User: The target is the bacterial PTS sugar transporter subunit IIB.

Target sequence: MKIVAVCGMGIGTSVLLKMNAEKVLNQLGIEADVEAADIGVARGAAQSANIVLTSDELAGELGDVPAKVIIINNFFDLGEITAKISDAVQ

Starting minibinder: SRRVREAIRIFERAARTGDARRFLREINAFMDRNDPAYARPRTPRGRREVAAFRRNFAESLEAAARDGTFADFIIRFREILLEDMRRAQ

Folding the sequences together gives this model.
Amino acid sequence: MKIVAVCGMGIGTSVLLKMNAEKVLNQLGIEADVEAADIGVARGAAQSANIVLTSDELAGELGDVPAKVIIINNFFDLGEITAKISDAVQ
Amino acid sequence: SRRVREAIRIFERAARTGDARRFLREINAFMDRNDPAYARPRTPRGRREVAAFRRNFAESLEAAARDGTFADFIIRFREILLEDMRRAQ
């Protein structure tokens, strides 16, 4: 399973989202590769991904991609990330 | 590096004092000095994203202080920020 974490800021928010997603996946016992991508390369990276994790703002800019797009409102909130990843991978 | 050591000192002080407000102030000042996109986002989307990030960061730190998980939050955020700084090199 391939997951792409997409952020548009230069403060390492894609690393934040990636590392928190990896922690959640480990806790859920799900094997997945999580790749951090900025918005400039995200559409290309998303073509080979099963899931995209991103913000509401960037989901609109990303447009249509074949992956399932999951909007995370608070990248610091492990509970939100857990609930939304669990829901997507059932 | 000098920036890495500066960041580490901020995290060490936060761990020592448990002072979430001081940490928020110091780490935001650090990011303002070291990341122009954080300090002065150039696009409307960038400004909205940074504003949301700043709000969520402050709220999450405050929640961690209230529920006794501030030390765990600091450990995780230190790992994330140091990894981000390493990748920027």

Advisor: All structures and binding effects discussed here are computed, not measured.

User: Rate glutamate 49 to arginine as a change to the binder.

Advisor: Very harmful, the predictions suggest. Glu49, on the binder's third helix, lies against target Met9, Glu57 and Leu58. With arginine, the binder has no reliably modelled position, so a poor fit for the longer, positive side chain is only an inference. The starting design remains the parent sequence.

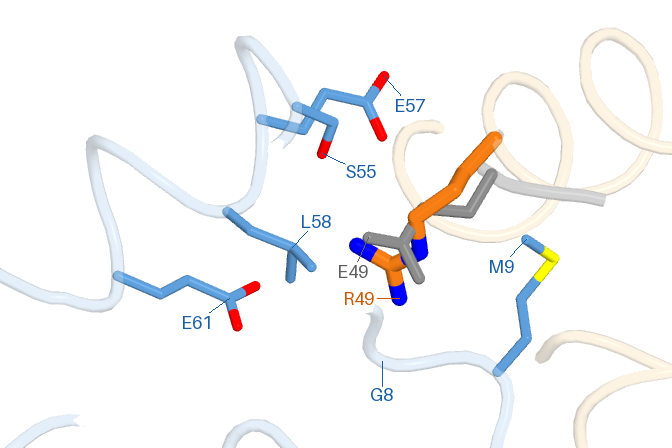
Glutamate 49 to arginine, with the old side chain gray, the new one orange, and target residues including Met9, Glu57 and Leu58 blue. The close-ups each come from a single predicted structure, whose polar contacts are dashed; a bond that most other predictions lack is treated as absent in the text.

User: Following glutamate 49 to isoleucine, how does the binder compare with the parent sequence?

Advisor: It is predicted to bind far worse. Again no convincing complex emerges. Since neither a positive nor a branched hydrophobic side chain substitutes, this site may depend on glutamate's particular shape and carboxylate. Glu49 stays.

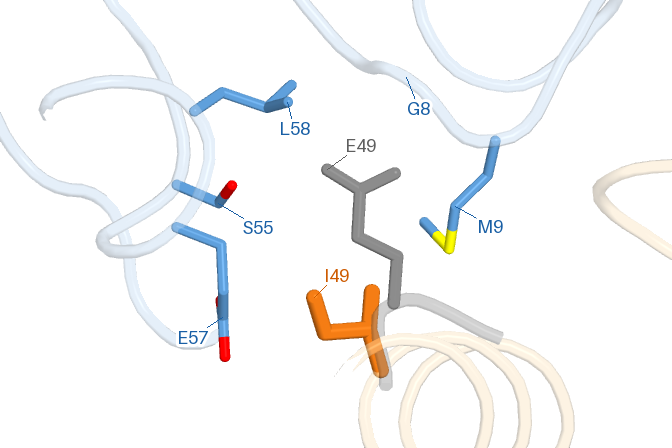
Glutamate 49 to isoleucine, near target Met9, Glu57 and Leu58.

User: Tell me what aspartate 35 to phenylalanine, with phenylalanine 57 to leucine, does to affinity.

Advisor: The pair raises predicted affinity greatly. In a binder loop, Asp35 touches target Ile11 and hydrogen-bonds to its backbone, whereas Phe35 only grazes it. On helix 3, Leu57 meets target Phe76 as Phe57 does, and binder Glu49 loses contact with target Glu57. Removing a charge beside hydrophobic Ile11 may help, as may a smaller neighbour for Phe76, but neither mutation can be credited alone. Both enter the parent sequence.

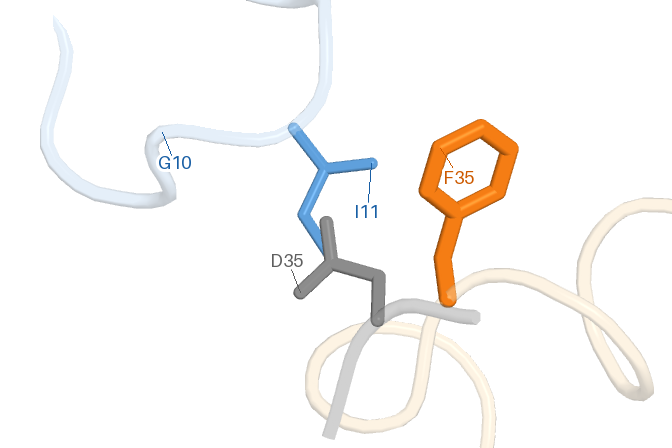
Aspartate 35 to phenylalanine, beside target Gly10 and Ile11.

User: Is asparagine 56 to threonine, with leucine 57 to tyrosine, an upgrade over the parent sequence?

Advisor: No, it's a large predicted downgrade. Binder Asn56 hydrogen-bonds to the backbone of target Asn73 and rests against Asn74 and Phe76, while binder Leu57 also meets Phe76. The new design cannot be placed with confidence. Threonine may be too short for that bond, or tyrosine too bulky for its site. Neither is kept.

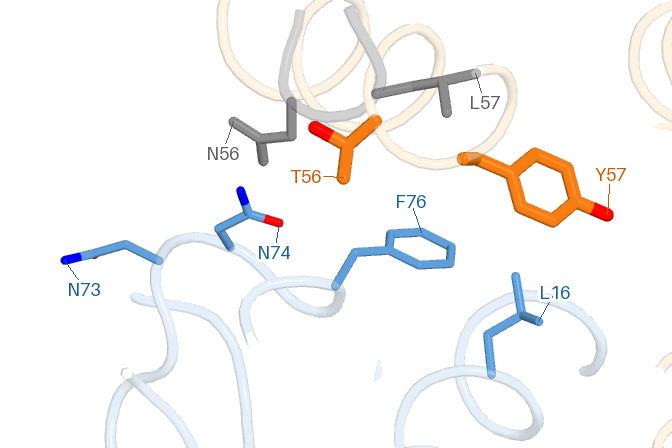
Asparagine 56 to threonine and leucine 57 to tyrosine, with target Leu16, Asn73, Asn74 and Phe76.

User: Rate valine 50 to lysine together with glutamate 79 to tryptophan.

Advisor: Harmful to binding, by prediction. Binder Val50 sits against target Met9, which lysine hardly reaches. On helix 4, Trp79 only brushes target Met19, just as glutamate does. Elsewhere, binder Arg45 and Glu49 gain contact with target Glu57, but binder Phe53 and Glu83 part from target Leu16 and Val15, respectively. Poorer hydrophobic packing may be the cost, and the parent sequence stands.

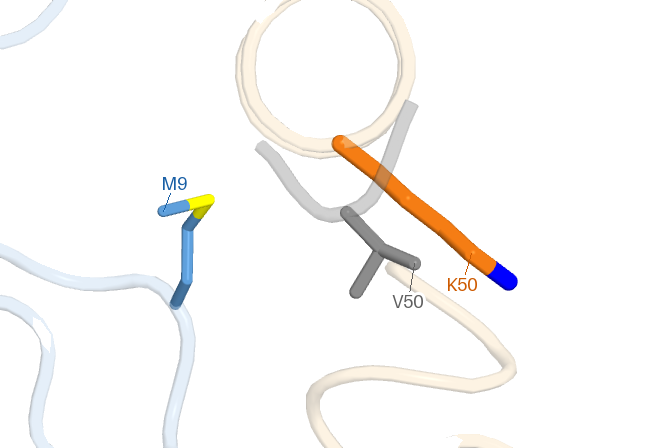
Valine 50 to lysine, beside target Met9.

User: Following arginine 45 to serine and arginine 87 to alanine, how does the design compare?

Advisor: It is expected to bind worse than the parent sequence. Binder Arg45 touches target Leu58 and forms a salt bridge with Glu61, while serine offers just a hydrogen bond to Glu61. Ala87 gives up arginine's contact with target Val15, and the salt bridge from binder Arg48 to target Glu57 also goes. Weaker pairing with this acidic patch plausibly contributes. Both arginines stay.

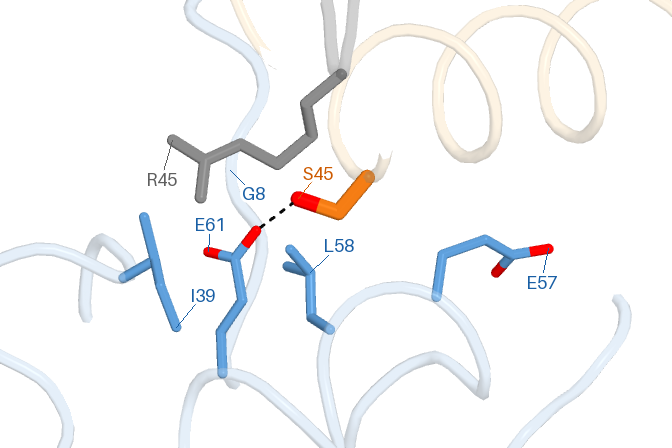
Arginine 45 to serine, near target Glu57, Leu58 and Glu61.

User: Tell me what serine 60 to asparagine does to affinity.

Advisor: It lowers computed affinity sharply. Either side chain hydrogen-bonds to target Asn74 and touches Phe76, so the local contacts don't explain it. Among the changes farther off, binder Glu49 nears the like charge of target Glu57, binder Arg76 loses its hydrogen bond to target Met19, and binder Glu83 leaves target Val15 and Met19. The larger residue may shift the whole binder. Ser60 stays.

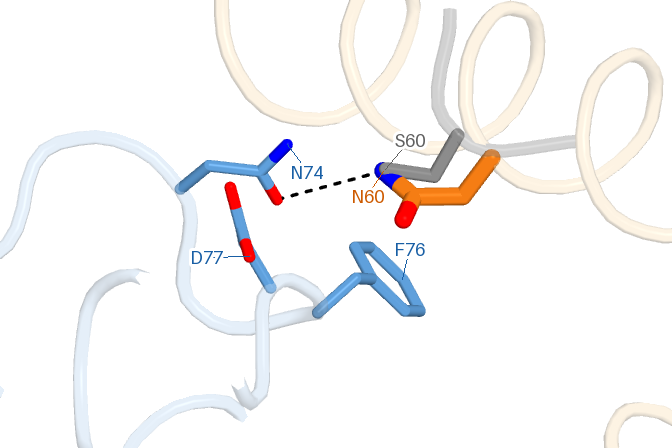
Serine 60 to asparagine, with target Asn74, Phe76 and Asp77.

User: Is alanine 63 to arginine an upgrade for binding?

Advisor: Yes, it's a predicted upgrade. Ala63, on binder helix 3, has no lasting contact with the target, but arginine reaches target Asp77 and forms a salt bridge. That pairing seems to outweigh the lost contact between binder Asp84 and target Val15. Arg63 joins the parent sequence.

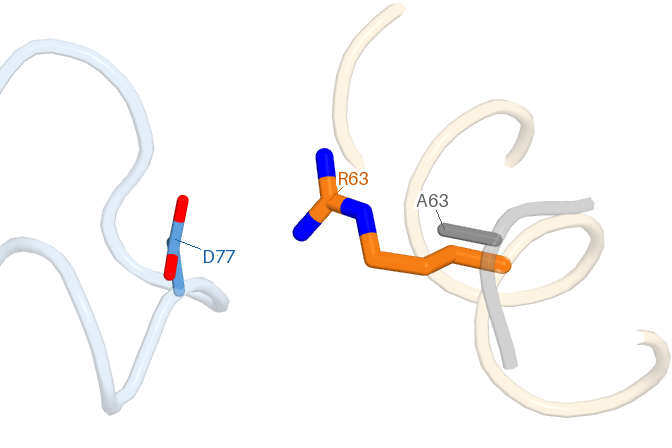
Alanine 63 to arginine, beside target Asp77.

User: Rate asparagine 56 to tyrosine combined with arginine 76 to aspartate.

Advisor: Strongly harmful, as modelled. In the parent sequence, binder Asn56 hydrogen-bonds to the backbone of target Asn73. Binder Arg76 lies along target Met19 and Lys23, hydrogen-bonding to Asn20 and the Met19 backbone. The design yields no dependable arrangement. Tyrosine may crowd its site, and short, acidic aspartate is unlikely to replace arginine's bonds, but their effects can't be separated. Both are dropped.

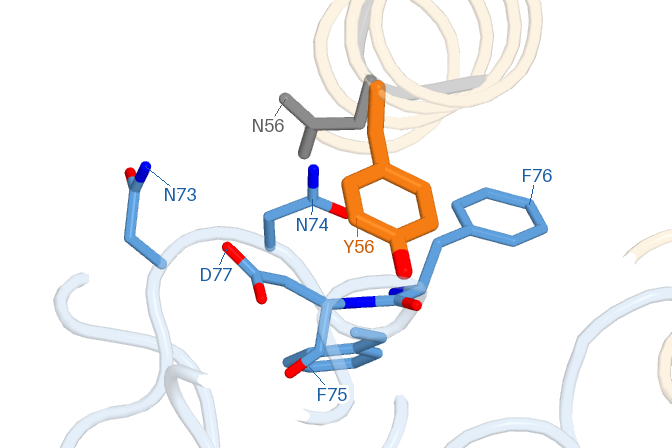
Asparagine 56 to tyrosine, laid onto the earlier design's pose, near target Asn73, Asn74 and Phe76.

User: Following isoleucine 80 to alanine, how does binding compare with the parent sequence?

Advisor: It is predicted to be worse. From helix 4, Ile80 nestles against target Val15, Leu16 and Met19, and alanine no longer reaches Met19. Binder Arg76 also loses its hold on Met19, and binder Phe53 leaves Leu16. A methyl group probably underfills this hydrophobic patch, so Ile80 is retained.

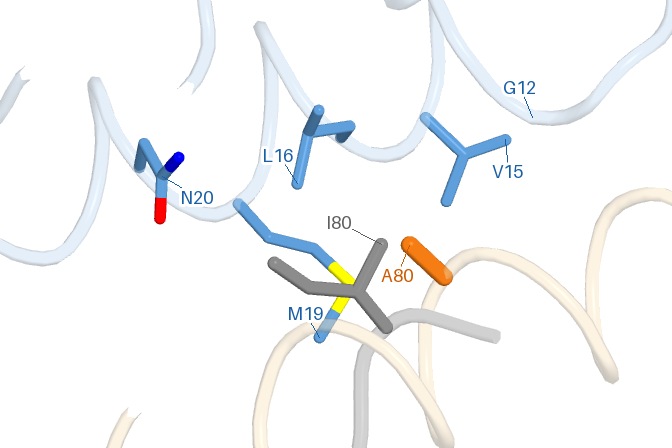
Isoleucine 80 to alanine, facing target Val15, Leu16 and Met19.

User: Tell me what aspartate 84 to asparagine does to affinity.

Advisor: It leaves predicted affinity about unchanged. Binder Asp84 hydrogen-bonds to the backbone of target Gly12 and Ser14, and to the Ser14 side chain. Asparagine bonds to the backbone of target Ile11 instead, suggesting that neither the charge nor those particular bonds are essential. The parent sequence keeps Asp84.

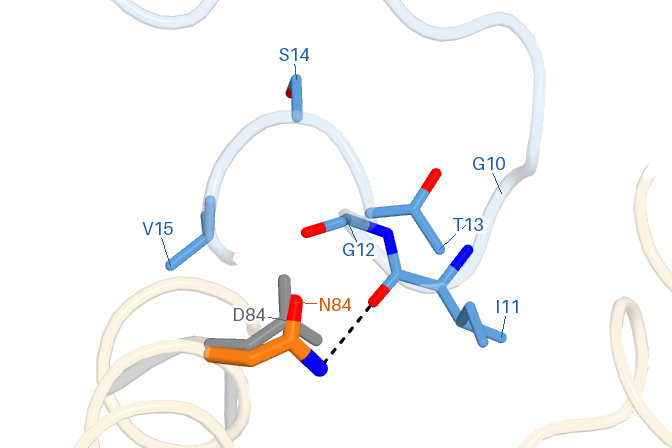
Aspartate 84 to asparagine, near target Ile11, Gly12 and Ser14.

User: Is isoleucine 80 to leucine an upgrade?

Advisor: No, it's a steep downgrade in modelled binding. Leucine still touches target Val15, Leu16 and Met19, yet binder Phe53 loses Leu16 and binder Arg76 loses Met19, as with alanine. Isoleucine's shape may support those neighbouring contacts, though they don't explain why leucine costs more than alanine. Ile80 stays.

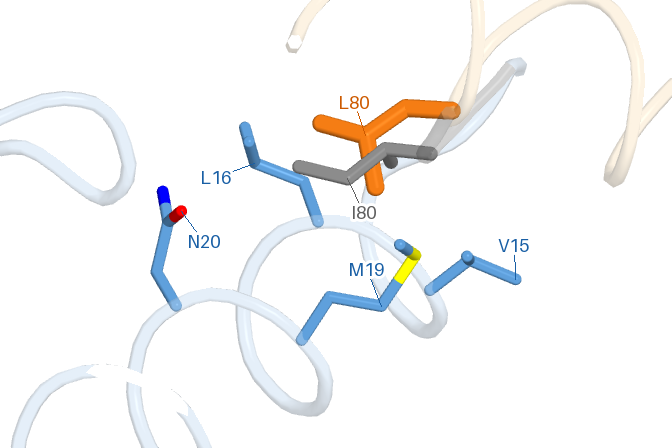
Isoleucine 80 to leucine, with target Val15, Leu16, Met19 and Asn20.

User: Rate phenylalanine 35 to isoleucine plus glutamate 49 to aspartate.

Advisor: Very harmful to expected binding. In the current parent sequence, Phe35 rests on target Ile11, and Glu49 on target Gly8 and Met9. Ile35 makes no consistent contact, while Asp49 loses glutamate's contacts and sits near negatively charged target Glu57. Lost packing and repulsion may both contribute, and neither mutation is carried forward.

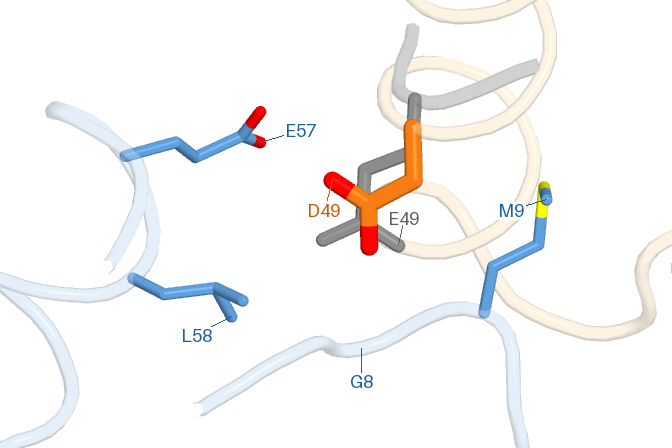
Glutamate 49 to aspartate, with target Gly8, Met9, Glu57 and Leu58.

User: Following phenylalanine 53 to valine and phenylalanine 73 to glutamine, how does the binder compare?

Advisor: It is computed to bind far worse than the parent sequence. Binder Phe53 lies among target Met9, Thr13, Leu16 and Phe76, and binder Phe73 also meets Phe76. No trustworthy complex is obtained for this design. A smaller residue and a polar one presumably leave that largely hydrophobic surface poorly covered. Both rings stay.

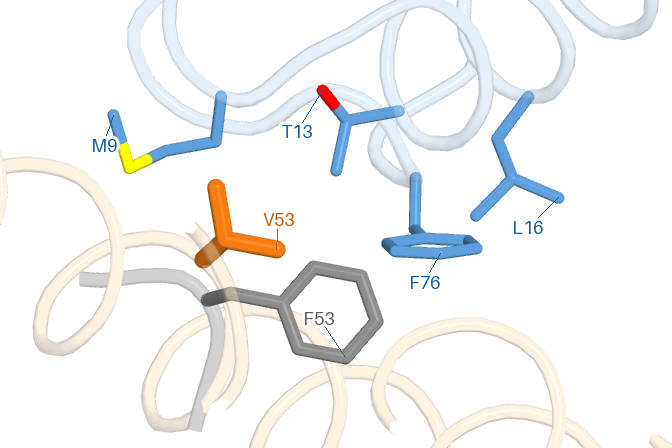
Phenylalanine 53 to valine, among target Met9, Thr13, Leu16 and Phe76.

User: Tell me what aspartate 84 to isoleucine does to affinity.

Advisor: It raises predicted affinity. Isoleucine gives up aspartate's hydrogen bonds and settles against target Gly12 and Val15, although binder Ile80 loses contact with Val15. Polar groups pay a price for leaving water, so nonpolar packing may be worth more here than the bonds of either aspartate or asparagine. Ile84 enters the parent sequence.

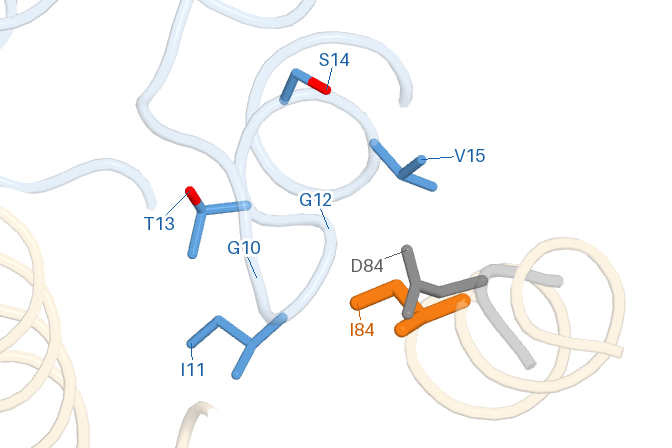
Aspartate 84 to isoleucine, near target Gly12, Ser14 and Val15.

User: Is phenylalanine 53 to serine an upgrade over that parent sequence?

Advisor: No, it's a predicted downgrade. The binder's ring touches target Thr13, Leu16 and Phe76, whereas serine only skims Phe76. The small, polar side chain probably leaves a gap between hydrophobic surfaces. Phe53 is kept.

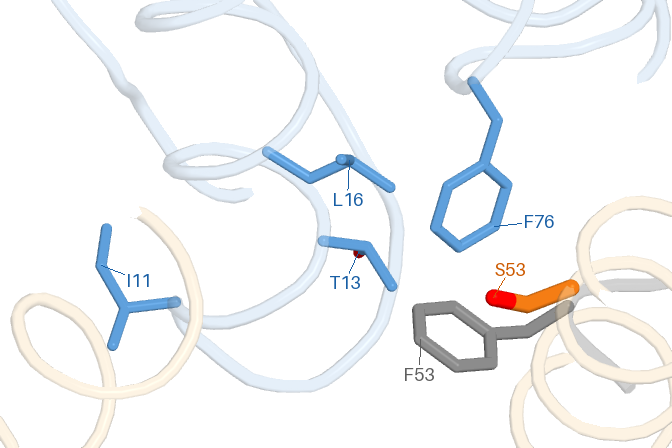
Phenylalanine 53 to serine, with target Ile11, Thr13, Leu16 and Phe76.

User: Rate phenylalanine 73 to valine for binding.

Advisor: Severely harmful, according to the predictions. From binder helix 4, Phe73 leans on target Phe76, while valine keeps no stable contact with the target. Valine is hydrophobic too, so the ring's reach or aromatic character appears to matter. Phe73 stays.

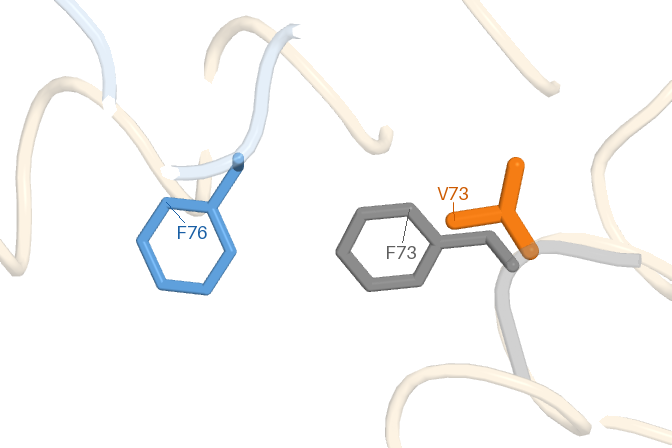
Phenylalanine 73 to valine, beside target Phe76.

User: Which design comes out best, and what does this target want from a binder?

Advisor: The best combines aspartate 35 to phenylalanine, phenylalanine 57 to leucine, alanine 63 to arginine and aspartate 84 to isoleucine. It is predicted to bind far better than the start, with a confidently modelled interface.

Its sequence: SRRVREAIRIFERAARTGDARRFLREINAFMDRNFPAYARPRTPRGRREVAAFRRNLAESLERAARDGTFADFIIRFREILLEIMRRAQ

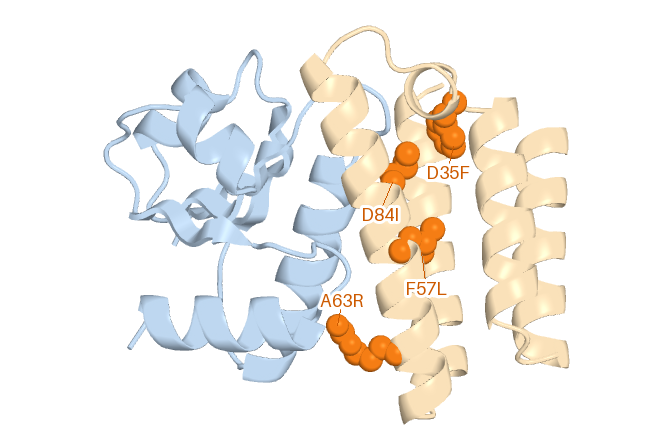
The whole final complex, with the target pale blue, the binder pale orange, and side chains that differ from the start as orange spheres.

The predictions favor a hydrophobic cradle for target Phe76, built from binder Phe53, Leu57, Phe73 and Phe77. Along the target's stretch from Gly12 to Met19, they favor isoleucine at binder positions 80 and 84. Binder Phe35 covers target Ile11, though its benefit is seen only together with Leu57.

Around that centre, they favor polar side chains of matching length: binder Glu49 and Asn56 for the backbones of target Gly8 and Asn73, small Ser60 for target Asn74, and long Arg76 for target Met19 and Asn20. Binder arginines 45, 48 and 63 pair with target Glu61, Glu57 and Asp77, respectively. Support for binder positions 45, 56 and 76 comes from paired mutations, and for 48 and 77 from contacts alone.

The predictions argue against shrinking the binder's rings at 53 and 73, trimming Ile80 or replacing Glu49. They also disfavor some seemingly mild swaps: leucine at 80 and asparagine at 60 keep their local contacts, yet sharply weaken expected binding.